Reading the interface between a minibinder and an HMA domain

The target is a Bacteroidota protein containing a heavy-metal-associated (HMA) domain, with this sequence: MEALEVKNVKCGGCVDAIKNGLAELDGIDVKNIDIPTGKLEFESNGTTPLDKVKEKLDNLGYPANS

The binder is a helical minibinder of 84 residues, which starts as: SPPPPSPAEVKALESSLASLVKKGKLDRARRDMENFIRDMEADEATGTLVNSFFRLSRKGVVGKHKEPFMEVVSSVVKAKWAAA

Folding the sequences together gives this model.
Amino acid sequence: MEALEVKNVKCGGCVDAIKNGLAELDGIDVKNIDIPTGKLEFESNGTTPLDKVKEKLDNLGYPANS
Amino acid sequence: SPPPPSPAEVKALESSLASLVKKGKLDRARRDMENFIRDMEADEATGTLVNSFFRLSRKGVVGKHKEPFMEVVSSVVKAKWAAA
């Protein structure tokens, strides 16, 4: 289980957008998105590196903290 | 603060975007998106435009324009957050 803190997650529409965007990445399975904290939890099989996950989030408007 | 756009308003935007993106008119699609979100909060605007992008993509209307259309959406939402 991997985790990232993402910015700008304030509503259910944001959760849907992140899920839809990360679903395009190979080997990434989103497990939870917590709105109050911005905590994104996911599993990775290693096909898509973390840097690409972060890049995708940034392009969607939900950049990851560090 | 202004109320969020209605489902009918979002559907009208998506219909306009579908036509424009299918024709490769991405500069016009950008302007329509910018006008639509002008008075929205940035979090609402981001969710609205990103989810509209994925709905259009699933319908197969974006075709070869999917990647450049996503770049435009990304640019518009990033600019909205920068102004917030």

The site on the target combines helical residues G13, C14, A17, N20, G21, E24, K56, D58, N59 and L60 with loop residues N8, K10, C11, G61 and Y62. Every structure and binding outcome here is a computed prediction, not a measurement. Each round mutates the template, meaning the best binder so far, and is judged against it.

Would F to Q at position 54 hurt how this binder sticks to the target? Yes, it is predicted to hurt badly. In binder helix 3, F54 rests against target N20, G21, E24 and L60, whereas the variant cannot be placed reliably. A flexible, polar amide probably cannot replace the ring's broad surface.

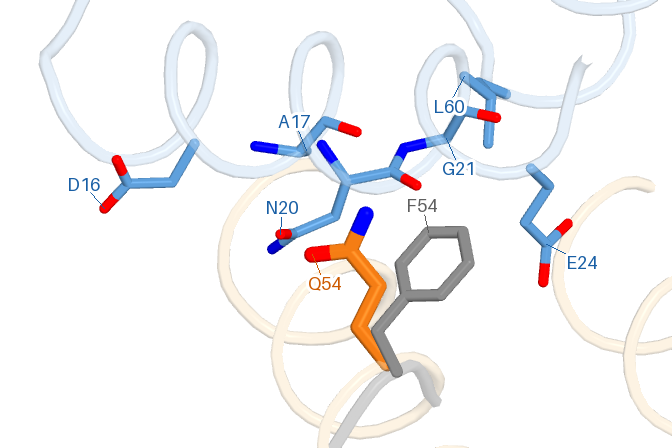
F to Q at position 54, overlaid on the template's pose near target N20, G21, E24 and L60, with the old side chain gray, the new one orange and target residues blue. Throughout, dashed lines are the polar contacts of just the one model drawn; the text goes by what most predictions agree on, which may be fewer bonds.

Is binding stronger or weaker with T to E at position 46 and M to Q at position 70? Much weaker, by prediction. In helix 3, E46 keeps threonine's contact with target Y62 and adds a hydrogen bond. In helix 4, M70 lay against target L60, but Q70 only grazes target K56. Elsewhere, helix 3 gains contacts while helix 4 loses packing on target D58 and N59. Either mutation could be responsible.

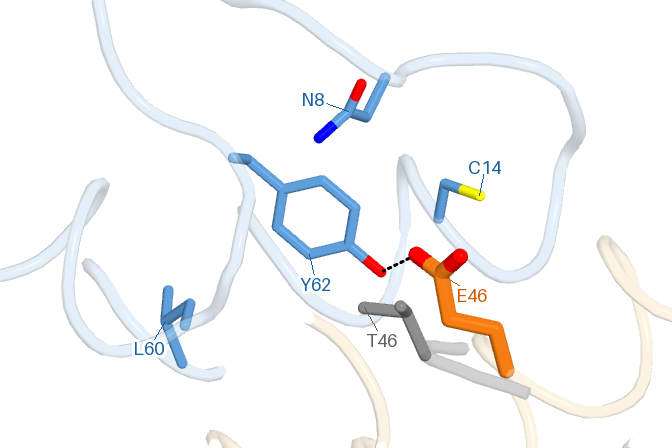
T to E at position 46, beside target N8, C14, L60 and Y62.

Does K to A at position 66 damage binding? It does; modelled binding suffers greatly. K66, in binder helix 4, forms a salt bridge with target E24. Alanine has neither the reach nor the charge, so the missing ion pair is the likely cause.

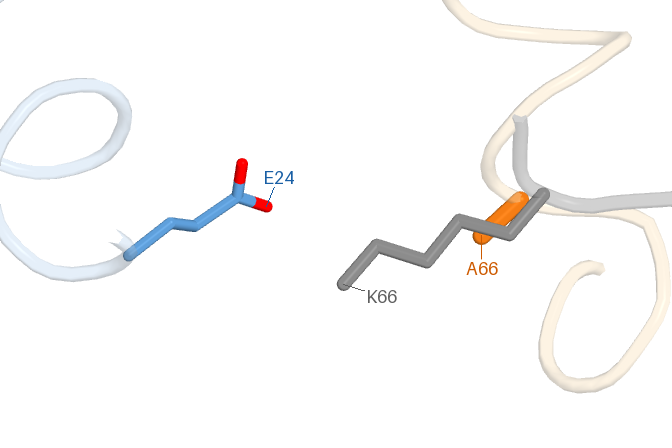
K to A at position 66, with target E24.

What does R to M at position 58 do to complex formation? It is predicted to be strongly disfavored. From binder helix 3, R58 hydrogen-bonds to target N20, and with methionine no dependable pose emerges. Arginine's polar, charged tip appears to matter.

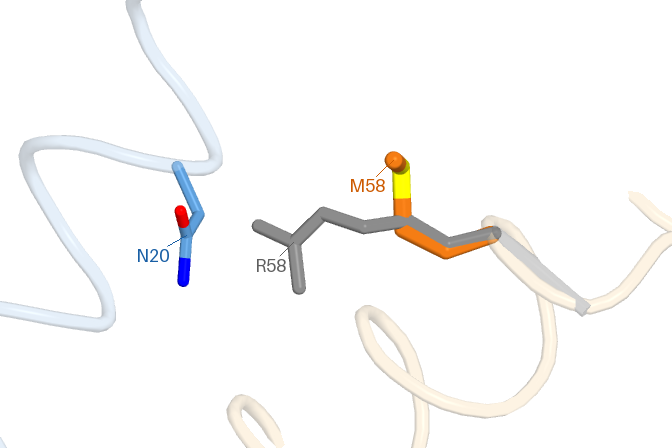
R to M at position 58, overlaid on the template's pose near target N20.

Does the binder gain or lose affinity with P to K at position 7 and R to K at position 28? Neither; predicted affinity is about the same. These positions, in helices 1 and 2, make no lasting contact with the target before or after. The starting design remains the template.

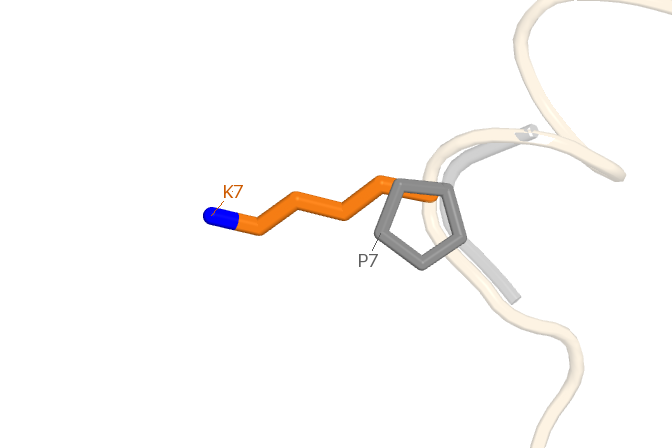
P to K at position 7, with no target residue near enough to draw.

Would N to K at position 51 and V to Y at position 77 hurt binding? Yes, a large loss is predicted. N51, in binder helix 3, hydrogen-bonds to the backbone of target G13 and A17, while V77, in helix 4, skims target N59, L60 and G61. The variant has no trustworthy pose. Either larger side chain might crowd the interface.

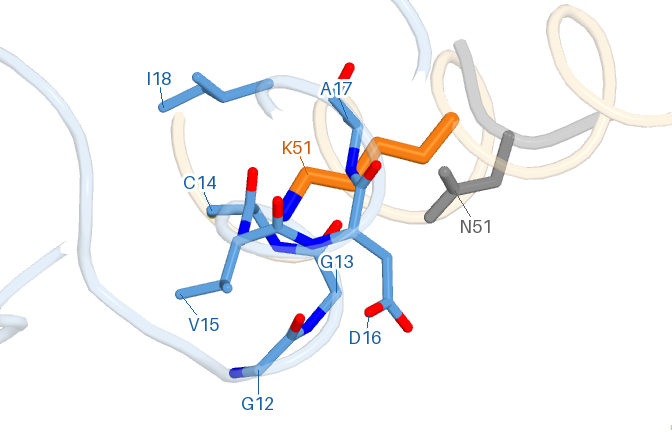
N to K at position 51, overlaid on the template's pose along target G12 to I18.

Is binding stronger or weaker with G to Y at position 47 and R to D at position 58? Far weaker in the model. G47, in binder helix 3, lightly brushes target G13 and Y62, perhaps leaving no room for a ring. Aspartate shortens the side chain that reached target N20 and reverses its charge. The pose becomes uncertain, and the two effects cannot be separated.

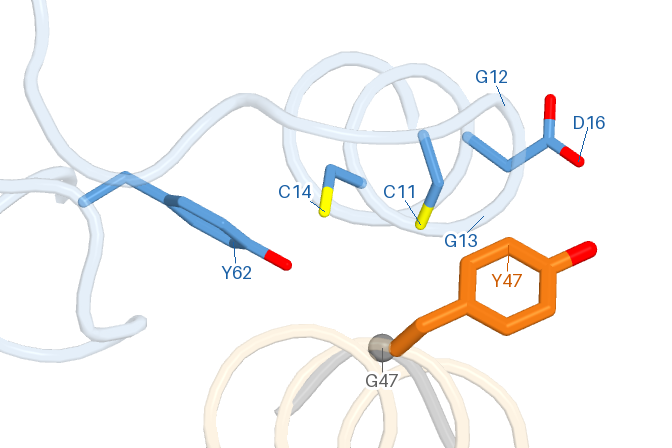
G to Y at position 47, overlaid on the template's pose near target G13, C14 and Y62.

Does V to W at position 50 damage binding? It doesn't; predicted binding improves. In binder helix 3, valine touches target A17. Tryptophan keeps that contact, reaches target L60 and hydrogen-bonds to its backbone. Binder K78 gains packing with target N59, while binder N51 loses packing with target A17, and binder F54 with target E24 and L60. The indole probably repays these losses by spanning two target helices and offering an NH donor. This variant becomes the template.

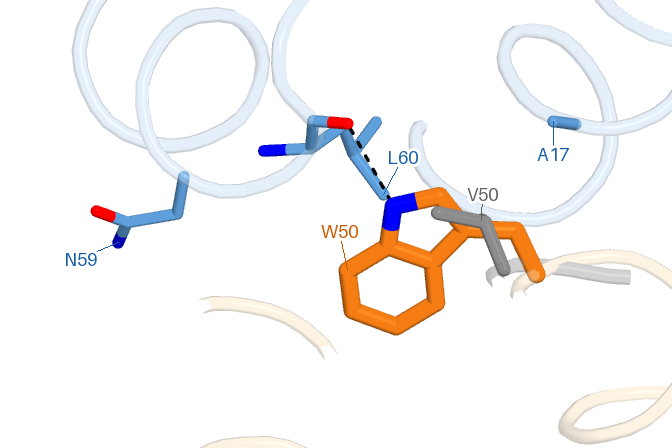
V to W at position 50, with target A17, N59 and L60.

How do W to Y at position 50 and K to L at position 66 affect complex formation? It is predicted to be heavily disfavored. The binder gives up both the indole bonded to target L60 and the charge paired with target E24, and finds no convincing pose. Losing K66 alone was costly earlier, so this says little about tyrosine itself.

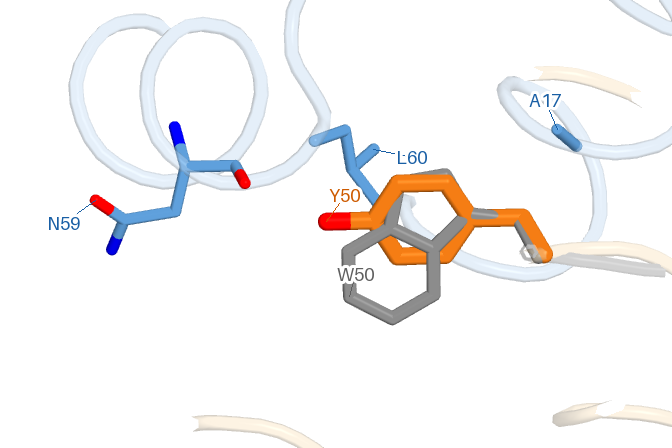
W to Y at position 50, overlaid on the template's pose near target A17, N59 and L60.

Does F to N at position 54 gain or lose affinity? It loses a great deal of predicted affinity. The ring covers target N20 and G21, while asparagine reaches only N20. Glycine leaves the helix surface exposed, which a flat ring probably covers better than a small amide.

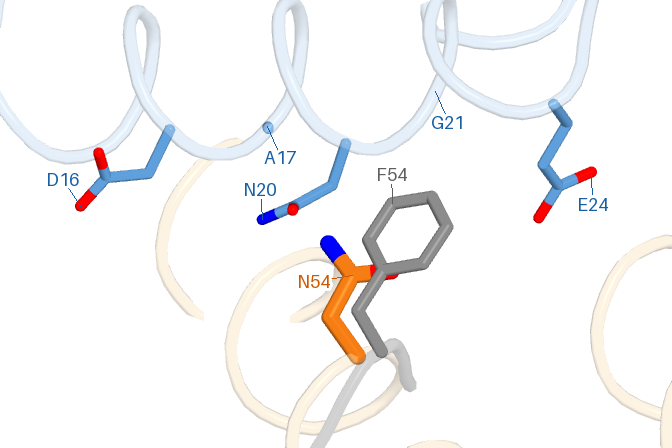
F to N at position 54, facing target A17, N20, G21 and E24.

Would T to V at position 46 and N to A at position 51 hurt binding? No, they are expected to help, actually. Valine keeps the contact with target Y62 while replacing a hydroxyl with a methyl, which may suit the aromatic neighbor. Alanine gives up a hydrogen bond to the backbone of target G13. Meanwhile binder W81 gains packing and a backbone hydrogen bond at target G61, and binder K78 slips off target N59. Neither mutation can be credited alone, and both join W50 in the template.

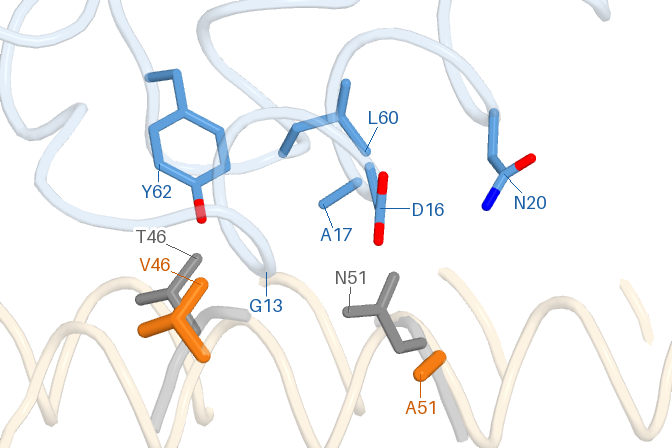
T to V at position 46 and N to A at position 51, near target G13, A17 and Y62.

Is binding stronger or weaker with F to W at position 54? Weaker, as computed. Tryptophan retains the contacts with target N20 and G21 and adds E24, so the contacts do not explain the decline. The larger ring may fit less comfortably.

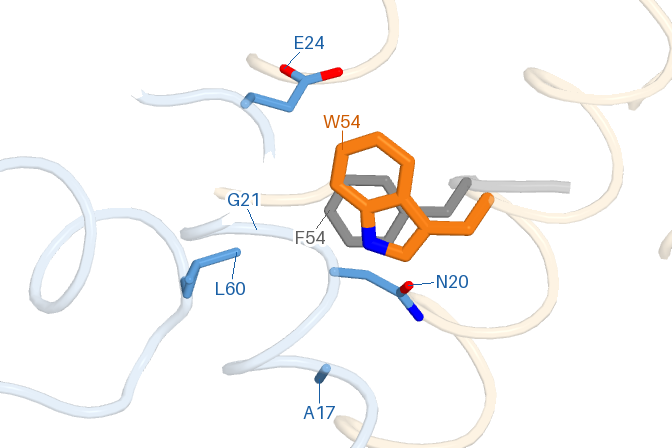
F to W at position 54, facing target N20, G21, E24 and L60.

Do F to T at position 54 and W to S at position 81 damage binding? They do; predicted binding suffers severely. Threonine loses hold of target N20 and G21. In helix 4, serine hydrogen-bonds to target N8 and still touches G61, but lacks tryptophan's bond to that backbone. The binder shifts, gaining some loop contacts and breaking its salt bridge to target E24. Losing either ring could contribute.

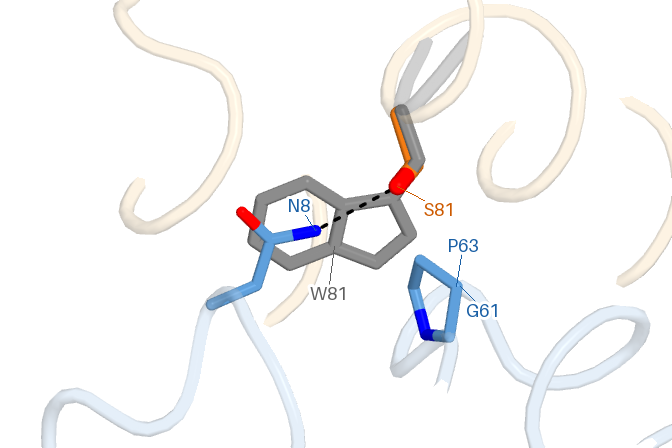
W to S at position 81, with the old binder overlaid on the new pose near target N8, G61 and P63.

What does D to F at position 43 do to complex formation? The prediction strongly disfavors it. In binder helix 3, aspartate lies against target K10, and phenylalanine touches both K10 and C11. Although no salt bridge is modelled here, a negative charge may suit the lysine better than a bulky, nonpolar ring.

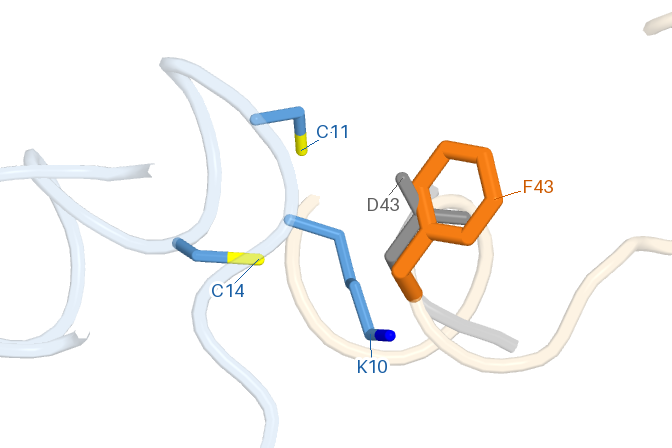
D to F at position 43, beside target K10, C11 and C14.

Does W to R at position 81 gain or lose affinity? Computed affinity falls steeply. Arginine preserves the contact with target N8 and the hydrogen bond to the backbone of G61, but loses the packing against G61. This suggests that the flat indole contributes more than its hydrogen bond.

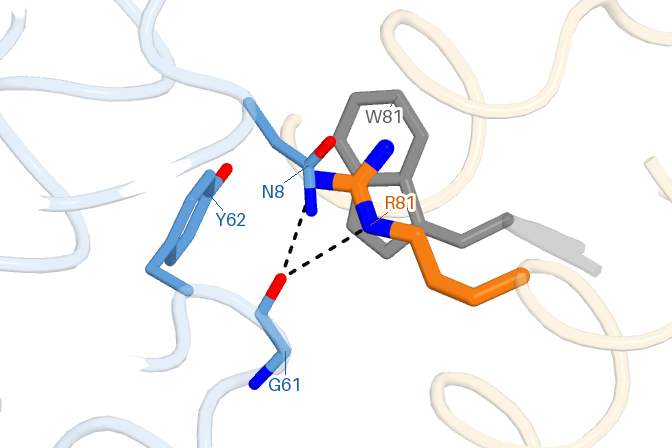
W to R at position 81, beside target N8, G61 and Y62.

Would K to E at position 78 hurt binding? Yes, it is predicted to hurt. In binder helix 4, K78 leans on target D58 and forms a salt bridge with it. Glutamate makes no stable contact, plausibly because the like charges repel.

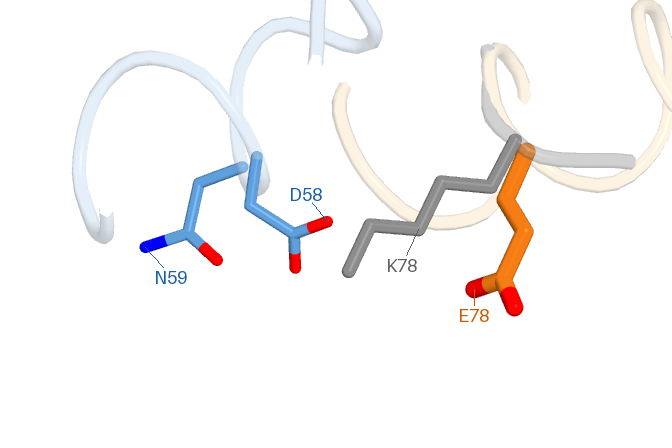
K to E at position 78, near target D58 and N59.

Is binding stronger or weaker with V to E at position 46 and K to Q at position 78? Much weaker, the model predicts. A charge replaces the valine touching target Y62, and target D58 loses its ionic partner. No reliable pose results, and either change may contribute.

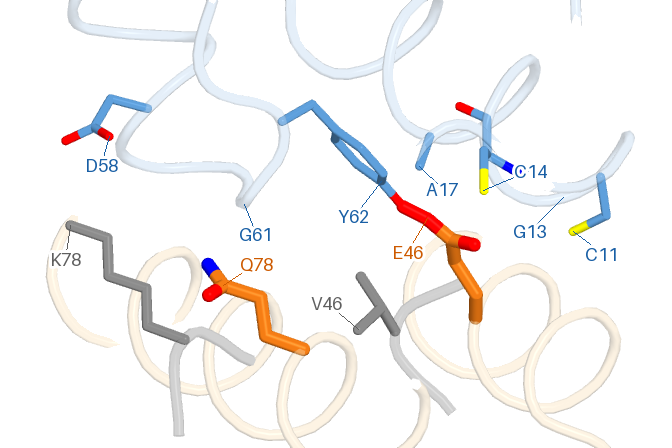
V to E at position 46 and K to Q at position 78, with target D58, G61 and Y62.

The best design overall carries T to V at position 46, V to W at position 50 and N to A at position 51. Its interface is confidently modelled, and it is predicted to bind far better than the start: SPPPPSPAEVKALESSLASLVKKGKLDRARRDMENFIRDMEADEAVGTLWASFFRLSRKGVVGKHKEPFMEVVSSVVKAKWAAA

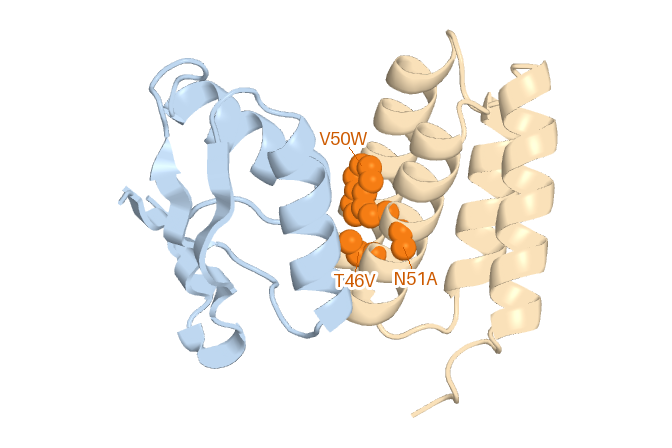
The final complex, with the target pale blue, the binder pale orange and side chains that differ from the start as orange spheres.

For this target, the predictions favor nonpolar and aromatic side chains along binder helices 3 and 4. Binder W50 spans target A17 and L60, and binder W81 covers target N8 and G61, each combining packing with a backbone hydrogen bond. Over target N20 and G21, binder position 54 does best with phenylalanine, ahead of both polar side chains and the larger tryptophan. Valine at 46, against target Y62, is favored in combination with alanine at 51.

Around that core, the predictions favor complementary charges: binder K66 with target E24, binder K78 with target D58, and binder D43 near target K10. Binder R58 also appears worth keeping, though it is not among the final model's steady contacts. The predictions discourage removing these charges or replacing the rings with polar residues, and an added contact alone does not promise better predicted binding.